Side-chain swaps in a nanobody designed against a GWxTD domain-containing protein

The surface covered by the nanobody was a patchwork of loops, helices and strand, with nonpolar side chains set among charged ones. It belonged to a GWxTD domain-containing protein from a Gemmatimonadota bacterium, and the sequence used may be a single domain. All structures were predicted and all effects came from comparing their interface scores, so nothing here was measured.

Target: MKQRVARALLVLSALSRAAAAQRQVSQVRDRFADLPEARLDSLYGPLLYLMHPDERGVYPALSVSGKRDYLRRFWARRDPSPTTPQNEVEDGFYARVSEANRRFHEGGAGAIPGWRTDRGRIFISYGPPDDVLSRPQLGPTLPYEVWKYTRGRGRTVRKFCFVDLTRFGNYVLVYAADAAEASQPSWRQLLGREAYEQVLRF

Starting nanobody: QVQLQESGGGLVQAGGSLRLSCAGSGRISDIRIAAWFRQAPGKEREFVSSISLTDGSTVYRDSVKGRFTIARDNAANAVYLQMNSLKPEDTAVYYCAAYRRMERSLYWGQGTQVTVSS

A model of the two together, with the target as the first chain:
Amino acid sequence: MKQRVARALLVLSALSRAAAAQRQVSQVRDRFADLPEARLDSLYGPLLYLMHPDERGVYPALSVSGKRDYLRRFWARRDPSPTTPQNEVEDGFYARVSEANRRFHEGGAGAIPGWRTDRGRIFISYGPPDDVLSRPQLGPTLPYEVWKYTRGRGRTVRKFCFVDLTRFGNYVLVYAADAAEASQPSWRQLLGREAYEQVLRF
Amino acid sequence: QVQLQESGGGLVQAGGSLRLSCAGSGRISDIRIAAWFRQAPGKEREFVSSISLTDGSTVYRDSVKGRFTIARDNAANAVYLQMNSLKPEDTAVYYCAAYRRMERSLYWGQGTQVTVSS
């Protein structure tokens, strides 16, 4: 009688520990579990920078559970190490989103989150630049920054020039070299000769 | 998608005033920055003034500060540049510019001539 009860209690205790361990592993791998819709939407927004055209337009119409499943599938398709609990591409992307929001937000009380700004977008898409030319001081030209990338696809140098149109840190992308981004047609006139020659030389 | 039209240029004697207007049409609801630039013959285009359409803050080139005022006219969907105490060195073609963040596009008007005679 006592041995049967003791074995039953041991089995119930082991099953309870196994269930708790399963839940813990699931939560570590799934950043989307139990998030409210507003949080899912905030994690969705920056994905527009990675999406193929045929992926666009589906997410907004989904239920909350459909949105959660969409985000899980999006990152599962992009996991270089499916046998590990972490998706390094997903983790790297959201780390860049978080840093962009910290560093590149714009505006006053109605602040534009950094991931929606031009500098934030380029940071999220390409990561931190290898070199930066910064001219933040007022002079005959508007303030500008040039971000240079010497690593990436191929061996070509990729550059982006951002201009502060308001002189209050509202940087807009006006020039892009060897990238998917388009330059503004009048970017040379916007910068002036000395500045755009410096951008090209950098 | 956005069209900008300057008006109000002309010939004026030194010490006089002009008011430039920049009217926007098309998809203008997303414009958050408007600016004035100018270009004198044989010179590069230079910044004159800007306004944030989000919080109303303004910036001026030092040589026009205190003489020029940029402001938004919400009723007309326009930005204007009030130019007082004009000098011959203010002679230029004046351009309106606006940035539409959703398209990531900078739009320019065709320009309006301002000539200040001594």

Residues are numbered sequentially along each chain, without an antibody numbering scheme. Each round altered the incumbent, the best design so far, and was compared with it.

Round 1. R104Y and S105Y, both in CDR3, gave a large predicted loss. The binder's Arg104 had lain against the target's Arg121, despite their like charges, and its backbone had hydrogen-bonded to the target's Gln184, which Ser105 only grazed. Two adjacent rings may have been too bulky here, but the variant could not be placed reliably, leaving the cause open.

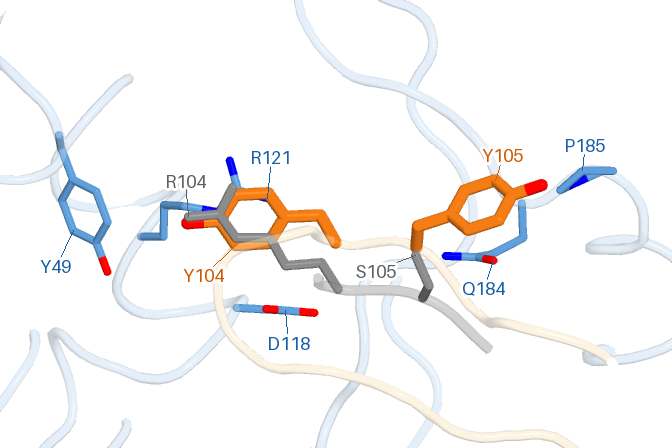
R104Y and S105Y near the target's Asp118, Arg121 and Gln184, with old side chains gray, new ones orange and target residues blue. Only one of the repeated predictions is pictured each time, with dashes for its possible hydrogen bonds; the text follows the consensus of the predictions, so the two can differ.

Round 2. With S50N in CDR2 and Y99T in CDR3, the nanobody was far less likely to bind, by the model. Ser50 had hydrogen-bonded to the backbone of the target's Leu165. Tyr99 had hydrogen-bonded to the target's Asp118 while resting on Leu165 and Val172, a reach that threonine would struggle to match. No dependable pose emerged to separate the two swaps.

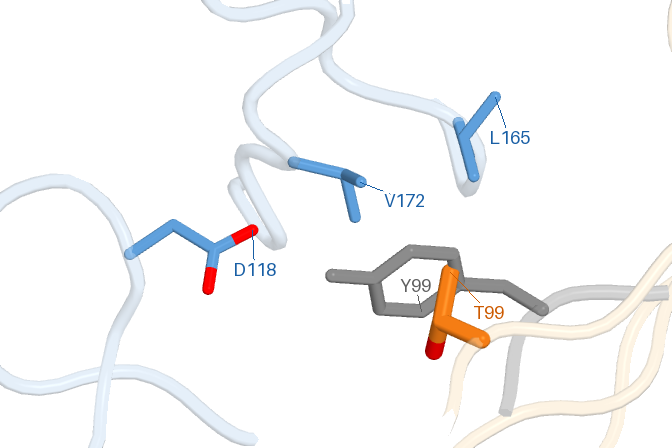
Y99T beside the target's Asp118, Leu165 and Val172.

Round 3. The CDR2 pair S50E and S57K was far inferior by the score. Small serines had bonded to the target's Leu165 backbone and leaned on its Phe168, respectively. Long, charged replacements plausibly suited neither site, and glutamate cannot ordinarily donate a hydrogen bond as serine can. The model found no convincing placement.

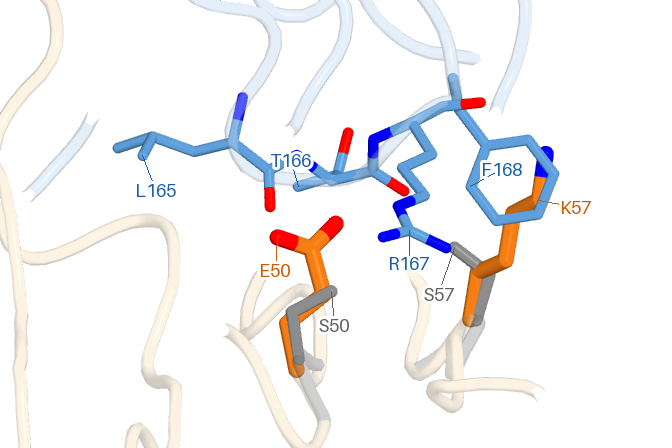
S50E and S57K, laid onto the earlier design's pose, with the target's Leu165, Thr166, Arg167 and Phe168.

Round 4. For R101K and L106H in CDR3, the predicted effect was strongly negative, and the pose was uncertain. Arg101 had formed a salt bridge with the target's Glu106 and touched its Ile112. The binder's Leu106 had rested on the target's Gln184 and Leu190, with a backbone hydrogen bond to the former. Lysine preserved the charge but was shorter, while histidine brought polarity to a partly greasy site; either could have mattered.

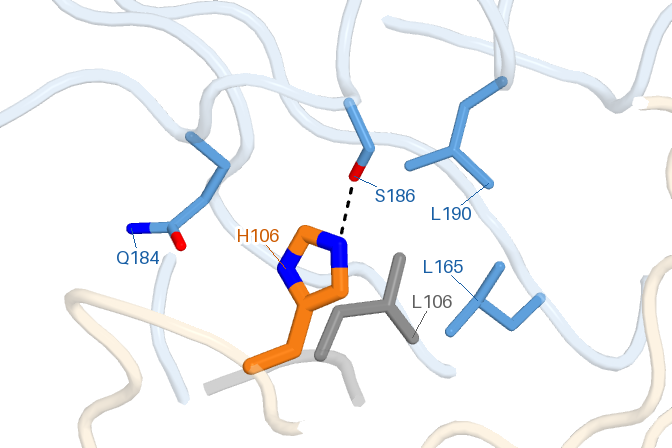
L106H among the target's Leu165, Gln184, Ser186 and Leu190.

Round 5. R101Y alone, in CDR3, produced a predicted gain and was carried forward. The salt bridge to the target's Glu106 disappeared, but tyrosine kept the contact with Ile112 and added Arg116 and Thr117. A neutral ring probably suited this neighborhood better than another positive charge beside Arg116. The pose also shifted: the binder's Ile33 traded Leu165 for Phe168, and its framework Phe37 traded Leu190 for Leu165. The binder's Glu44 stopped packing against Arg193, and its Arg32 approached the like-charged Arg116.

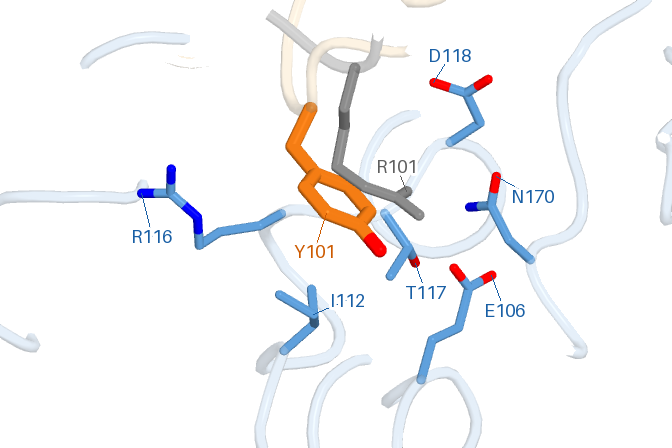
R101Y with the target's Glu106, Ile112, Arg116 and Thr117.

Round 6. T58A in CDR2, combined with S105K in CDR3, was inferior by the score. Position 58 only brushed the target's Phe168 before and after, and Lys105 grazed Gln184 where serine had lacked a consistent partner. The pose moved, partly undoing the previous shift: the binder's Phe37 returned to Leu190, Ile33 left Phe168, and Ser50 switched its backbone partner from Thr166 to Leu165. This rearrangement may have mattered more than either side chain's own contacts.

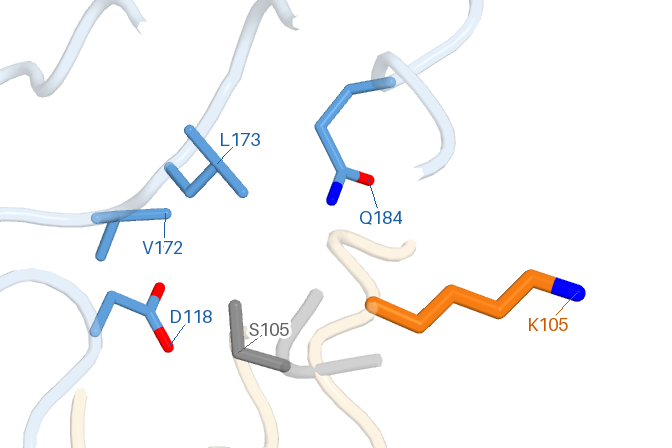
S105K near the target's Asp118, Val172, Leu173 and Gln184.

Round 7. A large predicted loss followed I28T in CDR1 and R104F in CDR3. Neither original residue touched the target consistently in the incumbent, and the variant had no trustworthy pose. The contacts therefore did not explain the result, although changed loop conformations were a possibility.

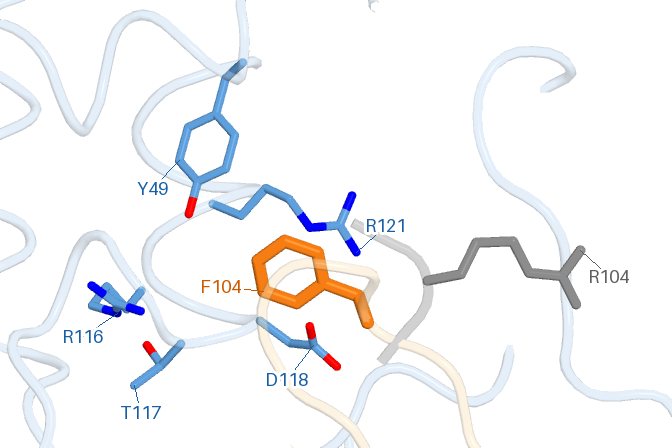
R104F near the target's Tyr49, Arg116, Asp118 and Arg121.

Round 8. Pairing R104F with L106I in CDR3 made binding far less likely, by the model. The binder's Leu106 had lain against the target's Val172 and Gln184, while Arg104 had no regular partner. The variant could not be positioned with confidence. An aromatic residue at 104 had now accompanied three large predicted losses, which cast suspicion on it, though it was never tested alone.

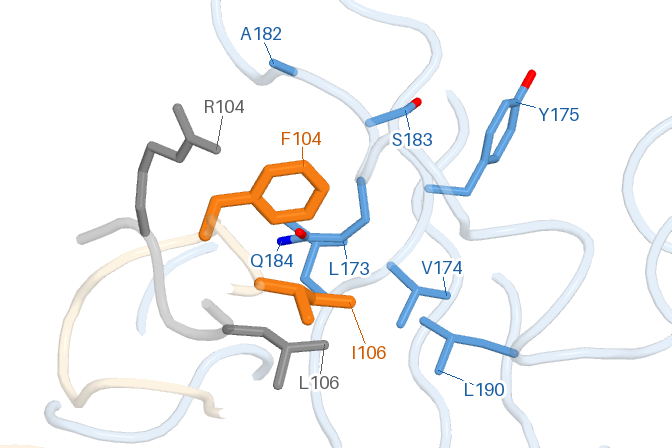
R104F and L106I with the target's Val174, Gln184 and Leu190.

Round 9. The predicted effect of S52N in CDR2 and Y99P in CDR3 was negative. Asn52 rested on the target's Phe168 as serine had. Pro99 kept the contact with Asn170 and picked up Thr166, but gave up tyrosine's contacts with Asp118 and Val172. The binder's Arg32 newly reached Ile112. Proline's short reach was a plausible cause, although the paired swap left that unproven.

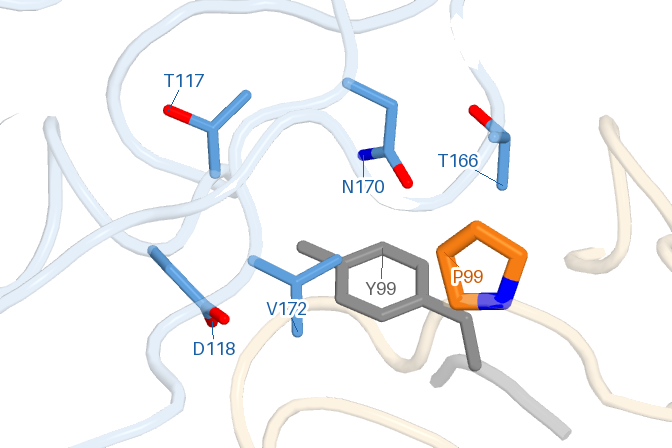
Y99P with the target's Asp118, Thr166, Asn170 and Val172.

Round 10. S50N, made by itself in CDR2, was far inferior by the score. In the incumbent, Ser50 hydrogen-bonded to the backbone of the target's Thr166 and sat against Thr166 and Phe168. Asparagine can also form hydrogen bonds, yet no reliable pose was found, suggesting that the site required serine's small size or exact geometry. This swap could have sufficed to explain round 2.

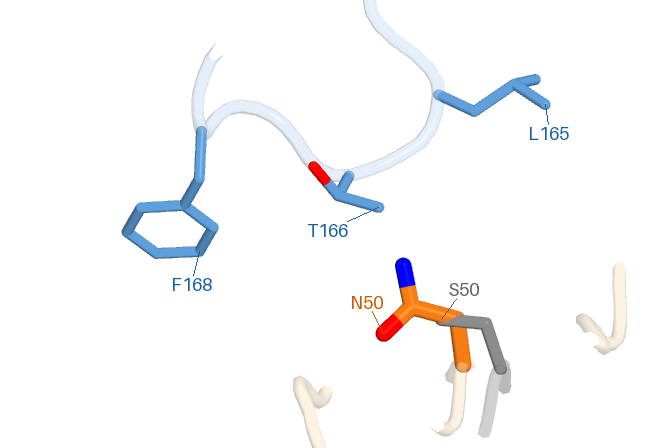
S50N beside the target's Leu165, Thr166 and Phe168.

Round 11. R100D and L106I in CDR3 yielded a large predicted gain, and both entered the incumbent. Position 100 had no lasting target contact as either residue. The binder's Ile106 stayed against the target's Gln184 and added a backbone hydrogen bond to it, while losing Val172. Elsewhere, the binder's Arg32 engaged Ile112 and the backbone of Ala111, and Phe37 gained Leu142; Ile33 and Ser50 left Phe168, and Tyr99 left Asn170. Branching at 106 may have steadied the backbone, or the charge reversal may have suited an arginine-rich target surface, but neither was isolated. Isoleucine was evidently tolerated, pointing further toward R104F in round 8.

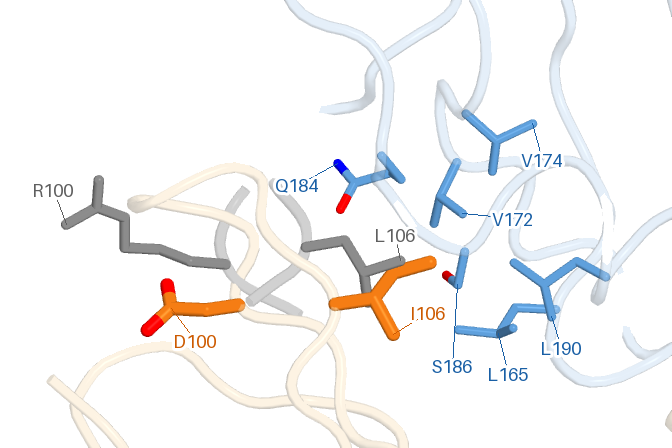
L106I and R100D with the target's Val172, Val174, Gln184 and Leu190.

Round 12. With S50I and T54V in CDR2, the design was much less likely to bind, by the model, and its placement was unresolved. Thr54 had scarcely met the target's Ala111, whereas Ser50 had both touched Thr166 and bonded to its backbone. Isoleucine added bulk and removed the hydroxyl, consistent with the earlier predicted losses whenever this serine was enlarged.

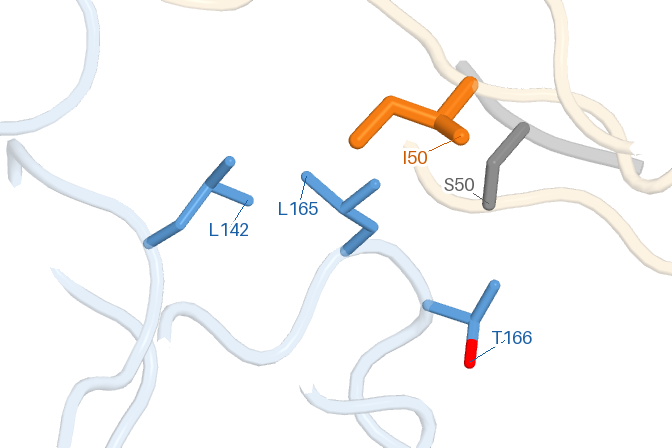
S50I near the target's Leu142, Leu165 and Thr166.

Round 13. D30G in CDR1 and S57D in CDR2 had a strongly negative predicted effect. Glycine abolished the salt bridge between the binder's Asp30 and the target's Arg116. Asp57 pressed on the target's Phe168, which serine had only skimmed, and the framework Trp108 lost its packing against Ser186. Both the missing ion pair and a carboxylate against an aromatic ring could have been costly.

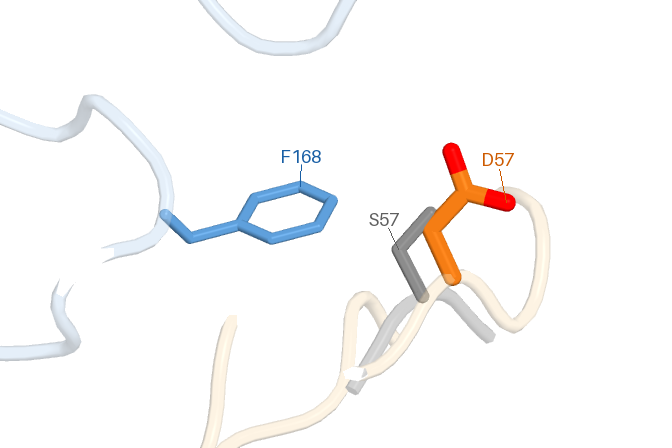
S57D beside the target's Phe168.

Round 14. R32F in CDR1 together with S57F in CDR2 gave a predicted loss. Phe32 lay against the target's Arg116, removing a like-charge pairing, but surrendered arginine's hydrogen bond to the Ala111 backbone and its contact with Ile112. Phe57 made fuller contact with the target's Phe168. The new aromatic packing apparently did not repay what Arg32 had supplied.

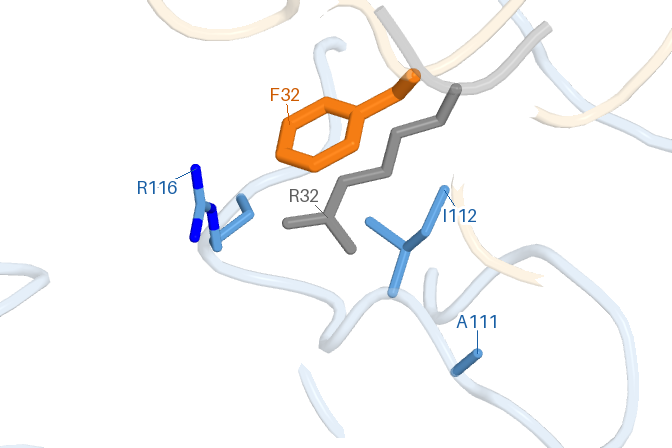
R32F with the target's Ala111, Ile112 and Arg116.

Round 15. The CDR3 swaps S105G and I106V were far inferior by the score. Position 105 still only grazed the target's Gln184; Val106 stayed against it but lost the backbone hydrogen bond. The pose shifted, and the binder's Arg32, Ser50 and Tyr101 lost their hydrogen bonds to Ala111, Thr166 and Asn170, respectively. A flexible glycine next to a shortened side chain may have loosened the loop.

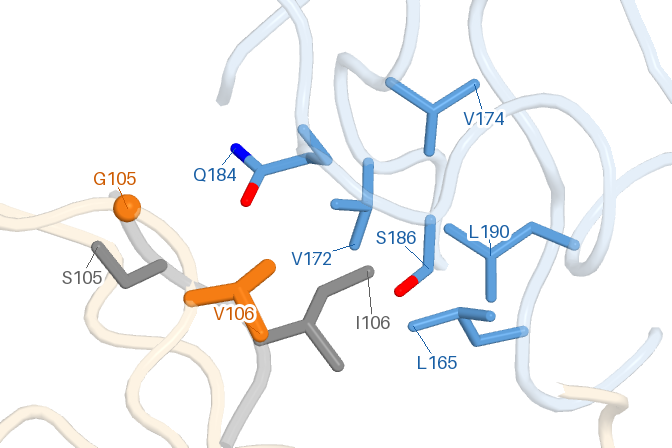
I106V and S105G with the target's Val172, Gln184 and Leu190.

Round 16. V59A in CDR2 and S105K in CDR3 made the nanobody more likely to bind, by the model, and both were kept. Ala59 rested on the target's Phe168 as valine had, and Lys105, like serine, hardly touched Gln184. These contacts did not account for the gain. S105K had also accompanied a loss in round 6, with another partner and background, so its own contribution remained unclear.

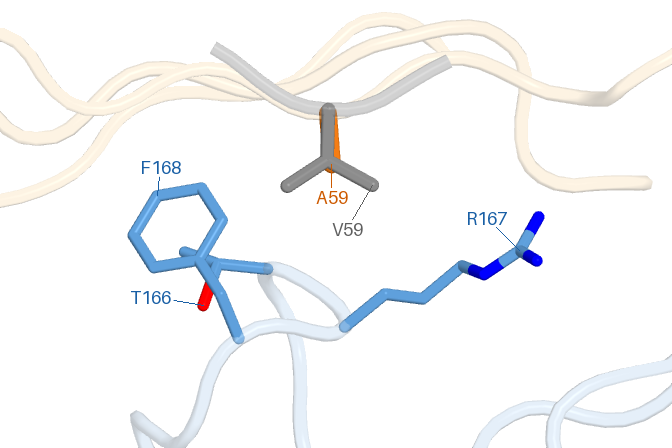
V59A beside the target's Thr166, Arg167 and Phe168.

Round 17. R32I in CDR1 and Y99I in CDR3 brought a large predicted loss, with no credible pose. Arg32 had hydrogen-bonded to the target's Ala111 backbone and touched Ile112, while Tyr99 had bonded to Asp118 and packed against it and Val172. Isoleucine offered neither the reach nor the polar tip of either residue, which probably mattered at one or both sites.

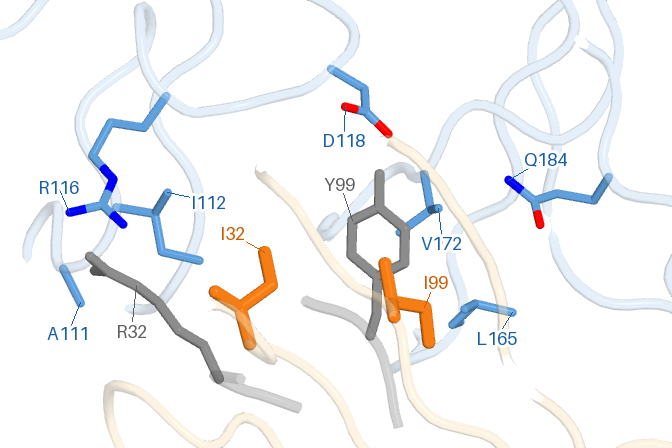
Y99I and R32I with the target's Ala111, Ile112, Asp118 and Val172.

The best design overall was that of round 16, carrying V59A, R100D, R101Y, S105K and L106I. It was far superior to the start by the score, and its interface was predicted with confidence.

Final nanobody: QVQLQESGGGLVQAGGSLRLSCAGSGRISDIRIAAWFRQAPGKEREFVSSISLTDGSTAYRDSVKGRFTIARDNAANAVYLQMNSLKPEDTAVYYCAAYDYMERKIYWGQGTQVTVSS

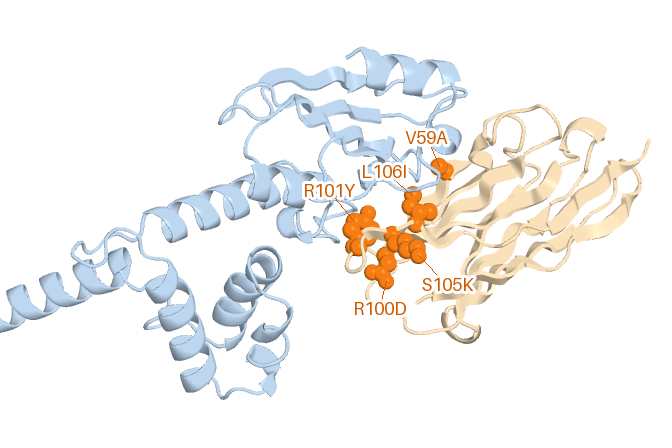
The whole final complex, with the target pale blue, the binder pale orange and side chains that differ from the start as orange spheres.

The predictions favored a small serine at binder position 50, against the target's Thr166 backbone, and tyrosines at 99 and 101. Tyr99 reached Asp118 and Val172, while Tyr101 covered Ile112 and Thr117 and hydrogen-bonded to Glu106 and Asn170. On evidence from paired swaps, they also favored the binder's Asp30 opposite Arg116, Arg32 at the Ala111 backbone, and Ile106 along Gln184, with Asp100 behind the interface. The binder's untested Ile33, Phe37, Phe47 and Trp108 supplied nonpolar cover across Leu142, Leu165 and Leu190, and small CDR2 side chains sufficed around Phe168. The changes to avoid, by the model, were enlarging Ser50 and, less certainly, putting a ring at 104, shortening Tyr99, making Arg32 nonpolar, removing the Asp30 charge or trimming positions 105 and 106 together.